Interviewer: Which surface of the acetolactate synthase small subunit does this minibinder cover?

The target: MRPHTISVLVENRPGVLSRVAGLFTRRGFNIESLAVGTCEEPGMSRITAVVIADDEIIEQVKKQLNKLINVIKVSDITYTEHVAREIALIKVAAEPGSSRAEVMQLADNFRARIIDVGTRTVILEVTGDTGKIDALEKLLHQYGIKELVRTGKIAMPRGSKTISSKK

The starting binder: SDNRFYVFIAQIDEDNVEVAFTVRHDNPEVARRSMEELAKVVDTFLQRVERVVEAGSANKREEIEDAMDDALDSMRAVKRDYEAHQ

Predicted starting complex, target first:
């Protein structure tokens, strides 16, 4: 069992995302994250799914995804050189004084940005891999997390390789 | 327990949006149900955004913001059901 990063290019039609997500969920494993956005071609969306499964199960799911009418391209980029990013916004209790100072020190250590300073709160923006964001989140729990928003992982292959409707 | 329920919706530029969600629950049936319901909300949302963009409305920004608000309301309902089983 290991994380797989799956890129799925789809046409925007009713129920497509539900069918894609359903293939993963019916196999009884967790989707770590699923990010869906409109992309470079109108009428299409790109899905980045991070799924914890073994290689054989992932190959079966890829075959089933390729059979869906509105799925244009499926690529498991886990073992391909790729870039990946996730962004999180974290609102943390940070009363003026030592708590605020400690939160700001953690932000500096993680190269997070302070994007808002409220009366009793601070909002951090952090970009990085999932582990970095998980670690920062864990350390901030002691101060009290008021709001947390995470984008989930998005990814694409390095170099000229492109996951698109064109060959 | 490592239960998680995160949702994210943003307008990236004039014509483009991004949606992400994570569901993790100790009970796999809760995780599956919540994931499927979120996917339905997002399907509806993406179709609505595409329709607004294709129409080229002068009110495009406001119409996309309304769609995002409606999607977030629906996602909050899924979150409440998810939390009822903790």
């Amino acid at each position: 069992m290991r994380p797989h990063t799956i890129s799925v290019l789809v046409e925007n039609r009713p129920g497509v995302l539900s069918r894609v997500a359903g293939l993963f969920t019916r196999r009884g494993f967790n989707i770590e994250s699923l990010a869906v956005g409109t992309c470079e071609e109108p009428g299409m969306s790109r899905i980045t799914a991070v799924v914890i499964a073994d290689d054989e199960i992932i190959e079966q799911v890829k075959k089933q995804l390729n059979k869906l009418i509105n799925v244009i391209k499926v690529s498991d980029i886990t073992y391909t050189e790729h870039v990946a990013r996730e962004i999180a916004l974290i609102k943390v209790a940070a009363e003026p004084g030592s708590s605020r100072a400690e939160v700001m020190q953690l932000a500096d250590n993680f190269r997070a940005r302070i994007i808002d300073v409220g009366t009793r709160t601070v909002i951090l923006e952090v970009t990085g891999d999932t582990g970095k964001i998980d670690a920062l989140e864990k350390l901030l729990h002691q101060y009290g997390i008021k709001e947390l928003v995470r984008t989930g992982k998005i990814a694409m292959p390095r170099g000229s390789k492109t996951i698109s409707s064109k060959k | 327990s490592d239960n998680r329920f995160y949702v994210f919706i943003a307008q990236i530029d004039e014509d483009n949006v991004e949606v992400a969600f994570t569901v993790r629950h100790d009970n796999p049936e809760v995780a599956r149900r919540s994931m499927e319901e979120l996917a339905k909300v997002v399907d509806t949302f993406l179709q609505r955004v595409e329709r607004v963009v294709e129409a080229g409305s002068a009110n495009k920004r406001e119409e996309i913001e309304d769609a995002m608000d409606d999607a977030l309301d629906s996602m909050r309902a899924v979150k409440r059901d998810y939390e009822a089983h903790q």

Designer: Its second strand pairs with the target's strand from E32 to T38. Its first strand covers target L148 to T151, and its first helix lies across target L17, S18 and T25. All structures and binding changes here are computed, not measured. Each step modifies the reference, the best design so far.

Interviewer: Binder R4 forms a salt bridge with target D134, A39 touches target L17 and S18, and D43 hydrogen-bonds to both. Does R4->H + A39->T + D43->Y loosen the hold?

Designer: Yes, the predicted hold is reduced. No reliable pose emerges. Losing those polar contacts could be responsible, but the three effects can't be separated.

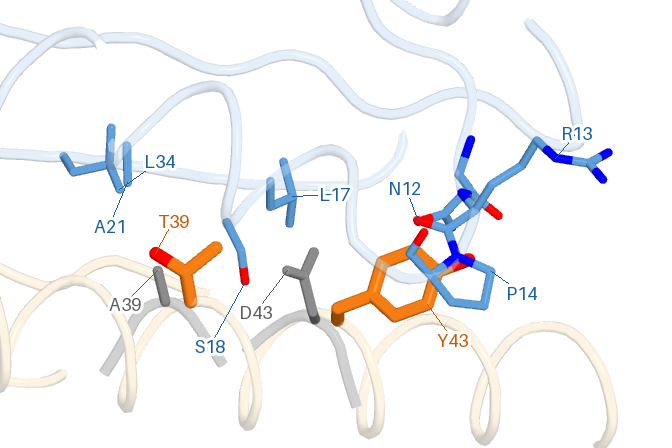
D43->Y and A39->T near target L17 and S18, with old side chains gray, new ones orange and target residues blue. Dashes in these pictures mark polar contacts in a single prediction; the discussion ignores those that don't recur across predictions.

Interviewer: Binder V17 and V19 pair through their backbones with target T38 and V36. Does V17->H + V19->L reduce affinity?

Designer: Yes, predicted affinity falls, and the binder's placement is uncertain. Valine favors strands, so replacing both may unsettle the pairing.

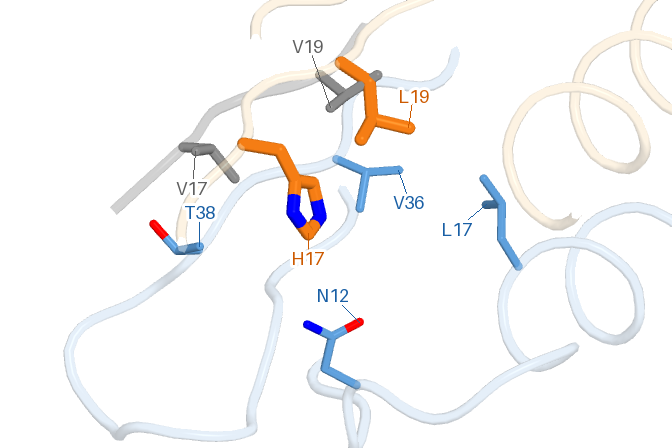
V17->H and V19->L near target V36 and T38.

Interviewer: Binder A20 sits against target A35 and T151, while E36 hydrogen-bonds to target T25. Should I expect A20->E + E36->K to leave binding intact, or change it?

Designer: Expect a large change for the worse. There is no dependable pose, but charged glutamate may fit poorly in alanine's small space.

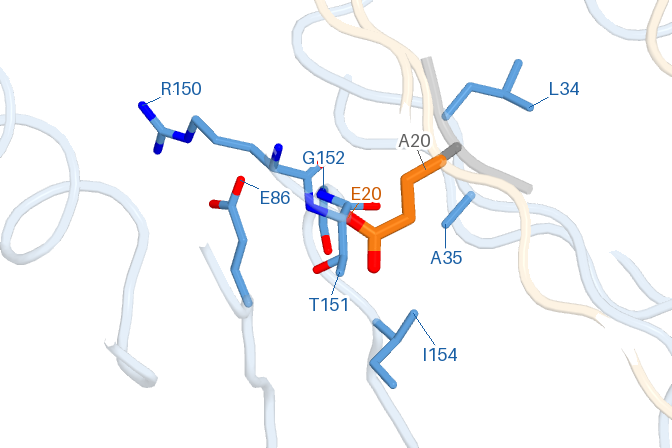
A20->E laid onto the reference's pose, near target A35 and T151.

Interviewer: Binder V19 pairs with target V36, and R24 forms a salt bridge with target E32. I need something at least as good as the reference. Does V19->I + R24->G clear that bar?

Designer: Yes, it is predicted to roughly match it. Isoleucine, branched like valine, keeps the backbone bond. Glycine loses the salt bridge, which seems dispensable here, while binder T22 gains contact with target S33.

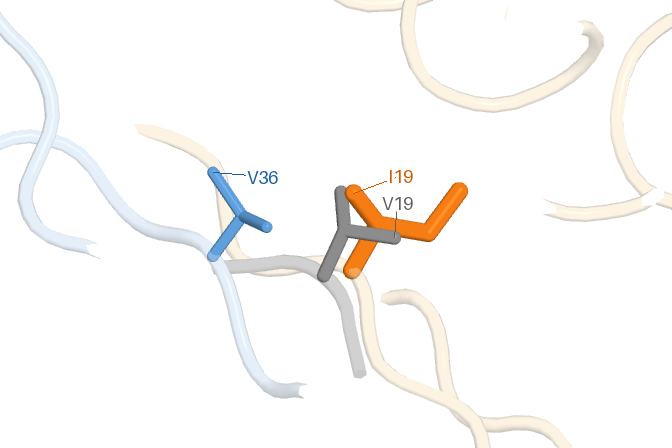
V19->I beside target V36.

Interviewer: Binder F8 rests on target V149, R150 and T151, loop residue D15 grazes target T38, and E50 hydrogen-bonds to target N12. Does F8->Y + D15->E + E50->Y gain or lose affinity?

Designer: Neither; predicted affinity is about the same. Binder Y8 still covers target V149 and T151, while E15 and Y50 make no lasting contact. The glutamate's hydrogen bond probably adds little.

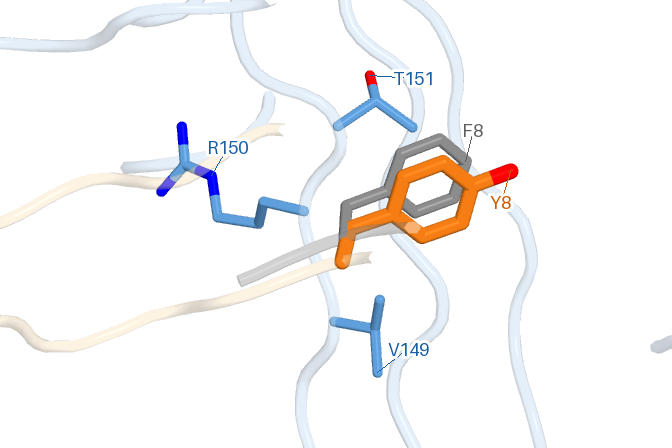
F8->Y beside target V149, R150 and T151.

Interviewer: Binder N16 hydrogen-bonds to target T38, and F8 covers that same patch. Tell me if F8->Y + N16->K compromises binding.

Designer: No, modelled binding is intact. The tyrosine sits as before, and lysine touches target T38 without the hydrogen bond. Binder E50 also loses its bond to target N12, so neither bond seems essential. The start remains the reference.

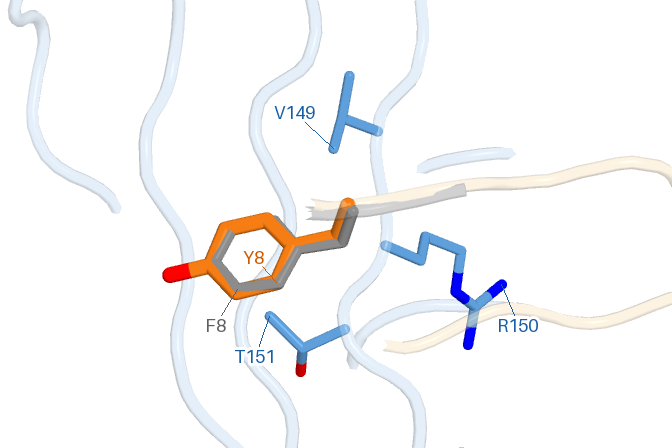
F8->Y with target V149 to T151.

Interviewer: Back to binder A20, against target A35 and T151, and E36, bonded to target T25. Does A20->S + E36->L weaken the hold?

Designer: No, the predicted hold becomes firmer, and this becomes the reference. Serine keeps alanine's contacts and hydrogen-bonds to the backbone of target G152, while leucine only brushes the target's helix. Binder T22 and R24 also gain packing against target S33 and E32. The small hydroxyl plausibly helps, though neither replacement appears alone.

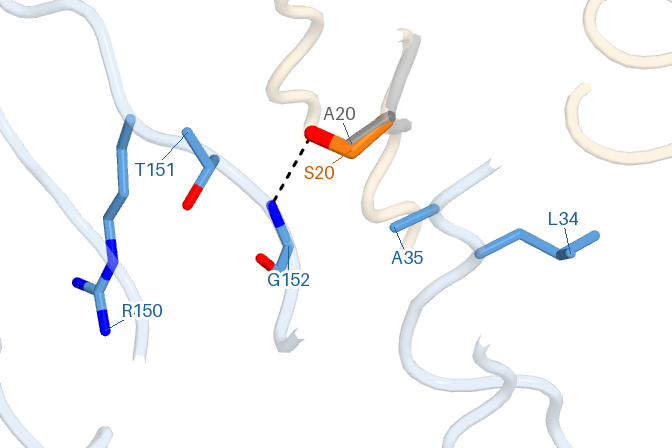
A20->S among target A35, T151 and G152.

Interviewer: In the binder's first helix, Q47 touches target R13 and P14, and E50 now only skims target N12. Does Q47->D + E50->R reduce affinity?

Designer: No, it raises predicted affinity greatly, and both are carried forward. Binder D47 rests on target P14, and R50 on target R13. Contact between two arginines doesn't readily explain so large a gain.

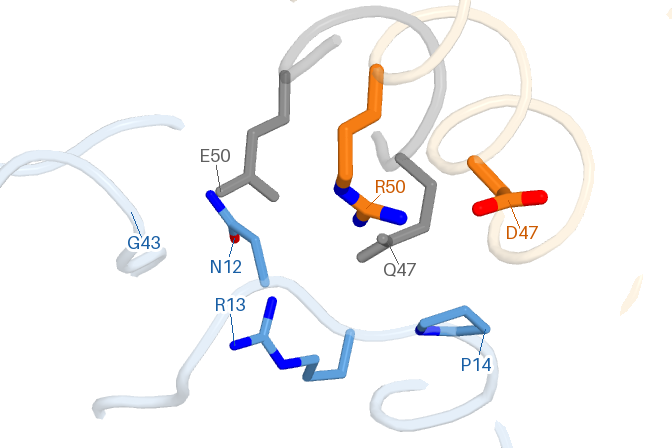
Q47->D and E50->R near target N12, R13 and P14.

Interviewer: Binder V7 grazes target V149 and R150, and V19 pairs with target V36. Does V7->W + V19->Y leave binding intact, or change it?

Designer: It changes predicted binding much for the worse. Tryptophan hardly reaches the target. Tyrosine keeps the pairing and adds contact with target L17 and V36, but binder D43 loses its bond to the target's L17 backbone. The added bulk may disturb how the helix sits.

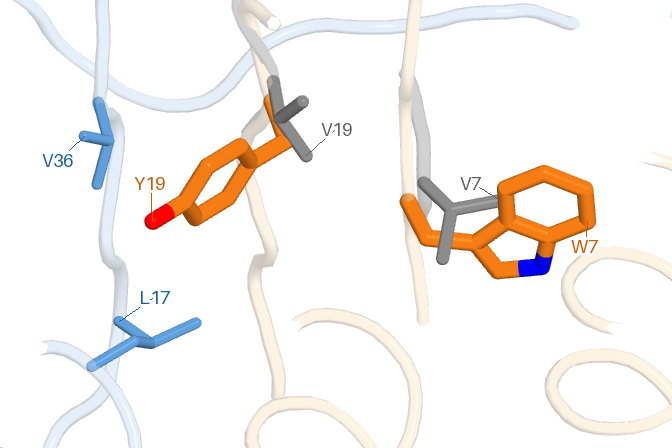
V19->Y and V7->W, with target L17 and V36.

Interviewer: Binder N16 touches target T38, and R24 has its salt bridge to target E32. Is N16->L + R24->F at least as good as the reference?

Designer: No, it is predicted to fall far short. Leucine still touches target T38, and phenylalanine meets target N30. Binder V17 gains backbone pairing with target T38 while V23 loses it with target E32, suggesting an unfavorable shift along the strand. The lost salt bridge is an unlikely sole cause, since R24->G is tolerated.

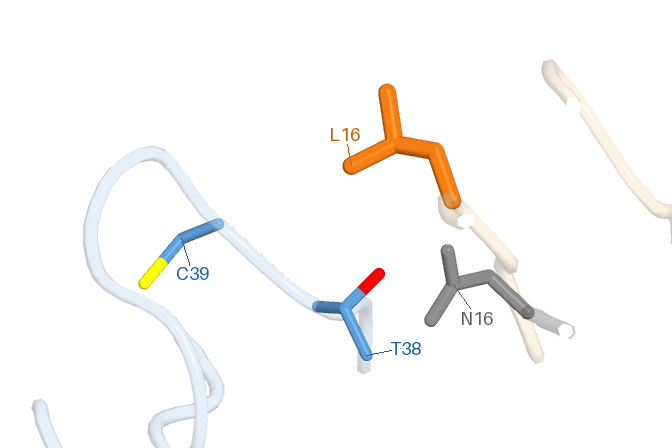
N16->L beside target T38 and C39.

Interviewer: Binder F8 covers target V149 and T151, and R50 meets target R13. Does F8->L + R50->L gain or lose affinity?

Designer: It loses a great deal of predicted affinity. Binder L8 keeps both contacts, whereas L50 merely brushes target N12. Losing the arginine, the aromatic ring or both could account for it.

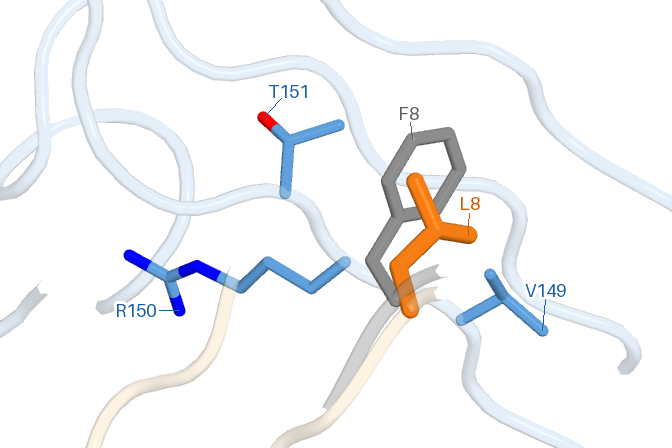
F8->L beside target V149 and T151.

Interviewer: Binder E18 touches target G37, R32 hydrogen-bonds to target G28 and N30, and R50 meets target R13. Tell me if E18->N + R32->L + R50->T compromises binding.

Designer: Yes, predicted binding is badly compromised. Asparagine makes only faint contact, and threonine no steady one. Leucine touches target G28 and bonds through its backbone to target T25, but lacks arginine's side-chain bonds. A second loss without binder R50 hints that it matters.

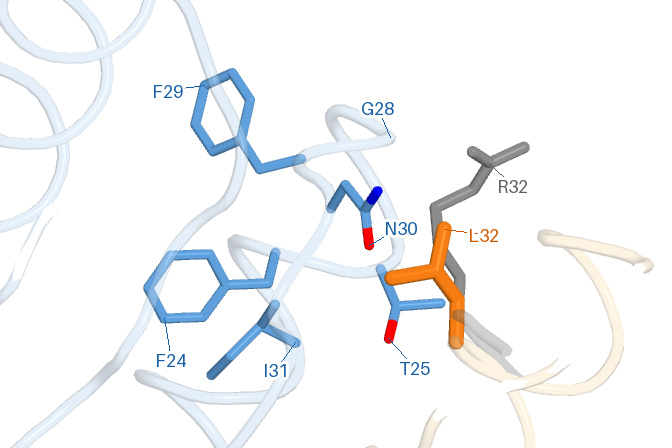
R32->L near target T25, G28 and N30.

Interviewer: Binder N16 touches target T38, and F21 lies against target L17 and L34. Does N16->M + F21->L loosen the hold?

Designer: Yes, the predicted hold is much reduced. Methionine scarcely reaches target T38, and leucine keeps target L34 but loses L17. Either loss of packing might contribute.

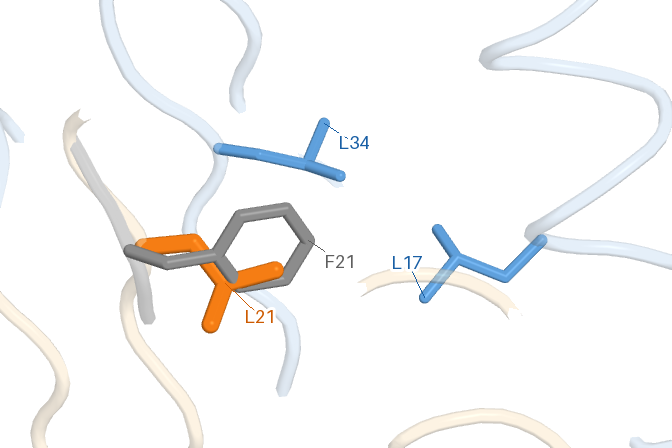
F21->L near target L17 and L34.

Interviewer: Binder Y6 hydrogen-bonds to target E137 and covers target L148 and R150. V7 grazes that strand, and A39 touches target L17. Does Y6->A + V7->A + A39->L reduce affinity?

Designer: Yes, predicted affinity drops sharply. Neither alanine holds a contact, and leucine reaches target A21 and L34, while binder F8, S20 and F21 each lose some packing. Removing the tyrosine and crowding the helix are both plausible causes.

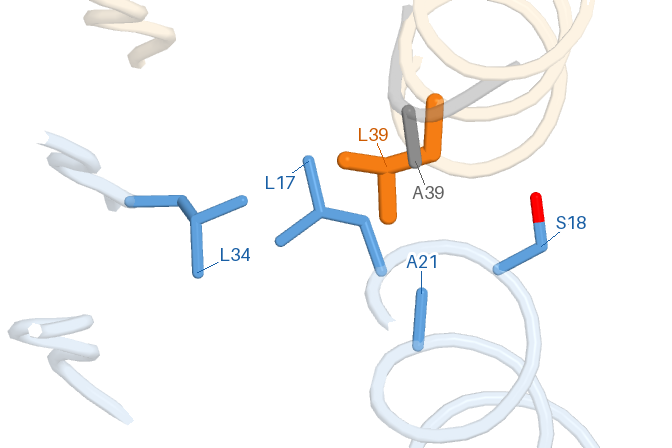
A39->L among target L17, A21 and L34.

Interviewer: Binder F8 covers target V149 and T151, F21 touches target L17 and L34, and V42 also touches target L17. Does F8->Y + F21->L + V42->A at least match the reference?

Designer: Yes, it is predicted to surpass it, and becomes the reference. Tyrosine keeps both contacts, leucine retains backbone pairing with target L34, and alanine just skims target L17. Binder R32 and M35 gain packing against target N30 and S33, so smaller side chains may let the helix settle differently. F21->L also appears in a large loss, so the accompanying replacements evidently matter.

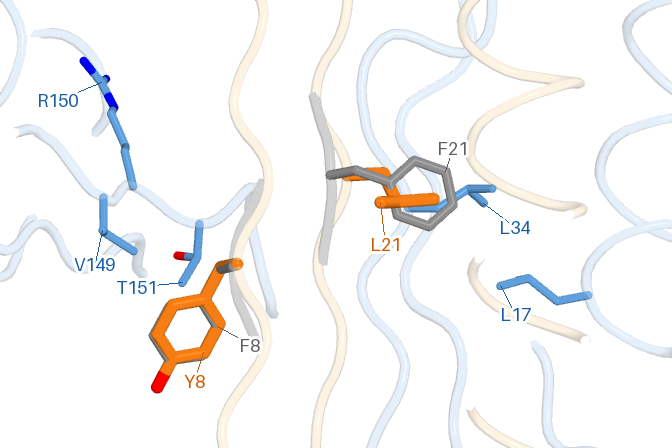
F21->L and F8->Y with target L17, L34, V149 and T151.

Interviewer: Which design ranks best overall?

Designer: That one, predicted to bind far better than the start. It carries F8->Y + A20->S + F21->L + E36->L + V42->A + Q47->D + E50->R.

Its sequence: SDNRFYVYIAQIDEDNVEVSLTVRHDNPEVARRSMLELAKVADTFLDRVRRVVEAGSANKREEIEDAMDDALDSMRAVKRDYEAHQ

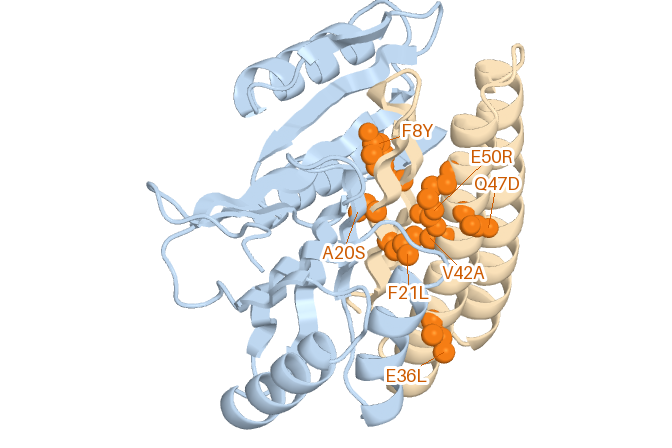
The final complex, with the target pale blue, the binder pale orange and side chains that differ from the start as orange spheres.

Interviewer: What does this target want from a binder?

Designer: The predictions favor a strand paired with target E32 to V36, with valine or isoleucine at binder position 19 and a small hydrogen-bonding side chain at 20. They favor aromatics at binder positions 6 and 8 over target L148 to T151. Along the binder's helix, they favor R32 bonding to target G28 and N30, D43 bonding to target L17 and S18, and D47 with R50 beside target N12 to P14.

They disfavor variants with bulky side chains at binder positions 20, 39 or 43, tyrosine at 19, or hydrophobic residues at 16. Those warnings are tentative, because every replacement comes with others.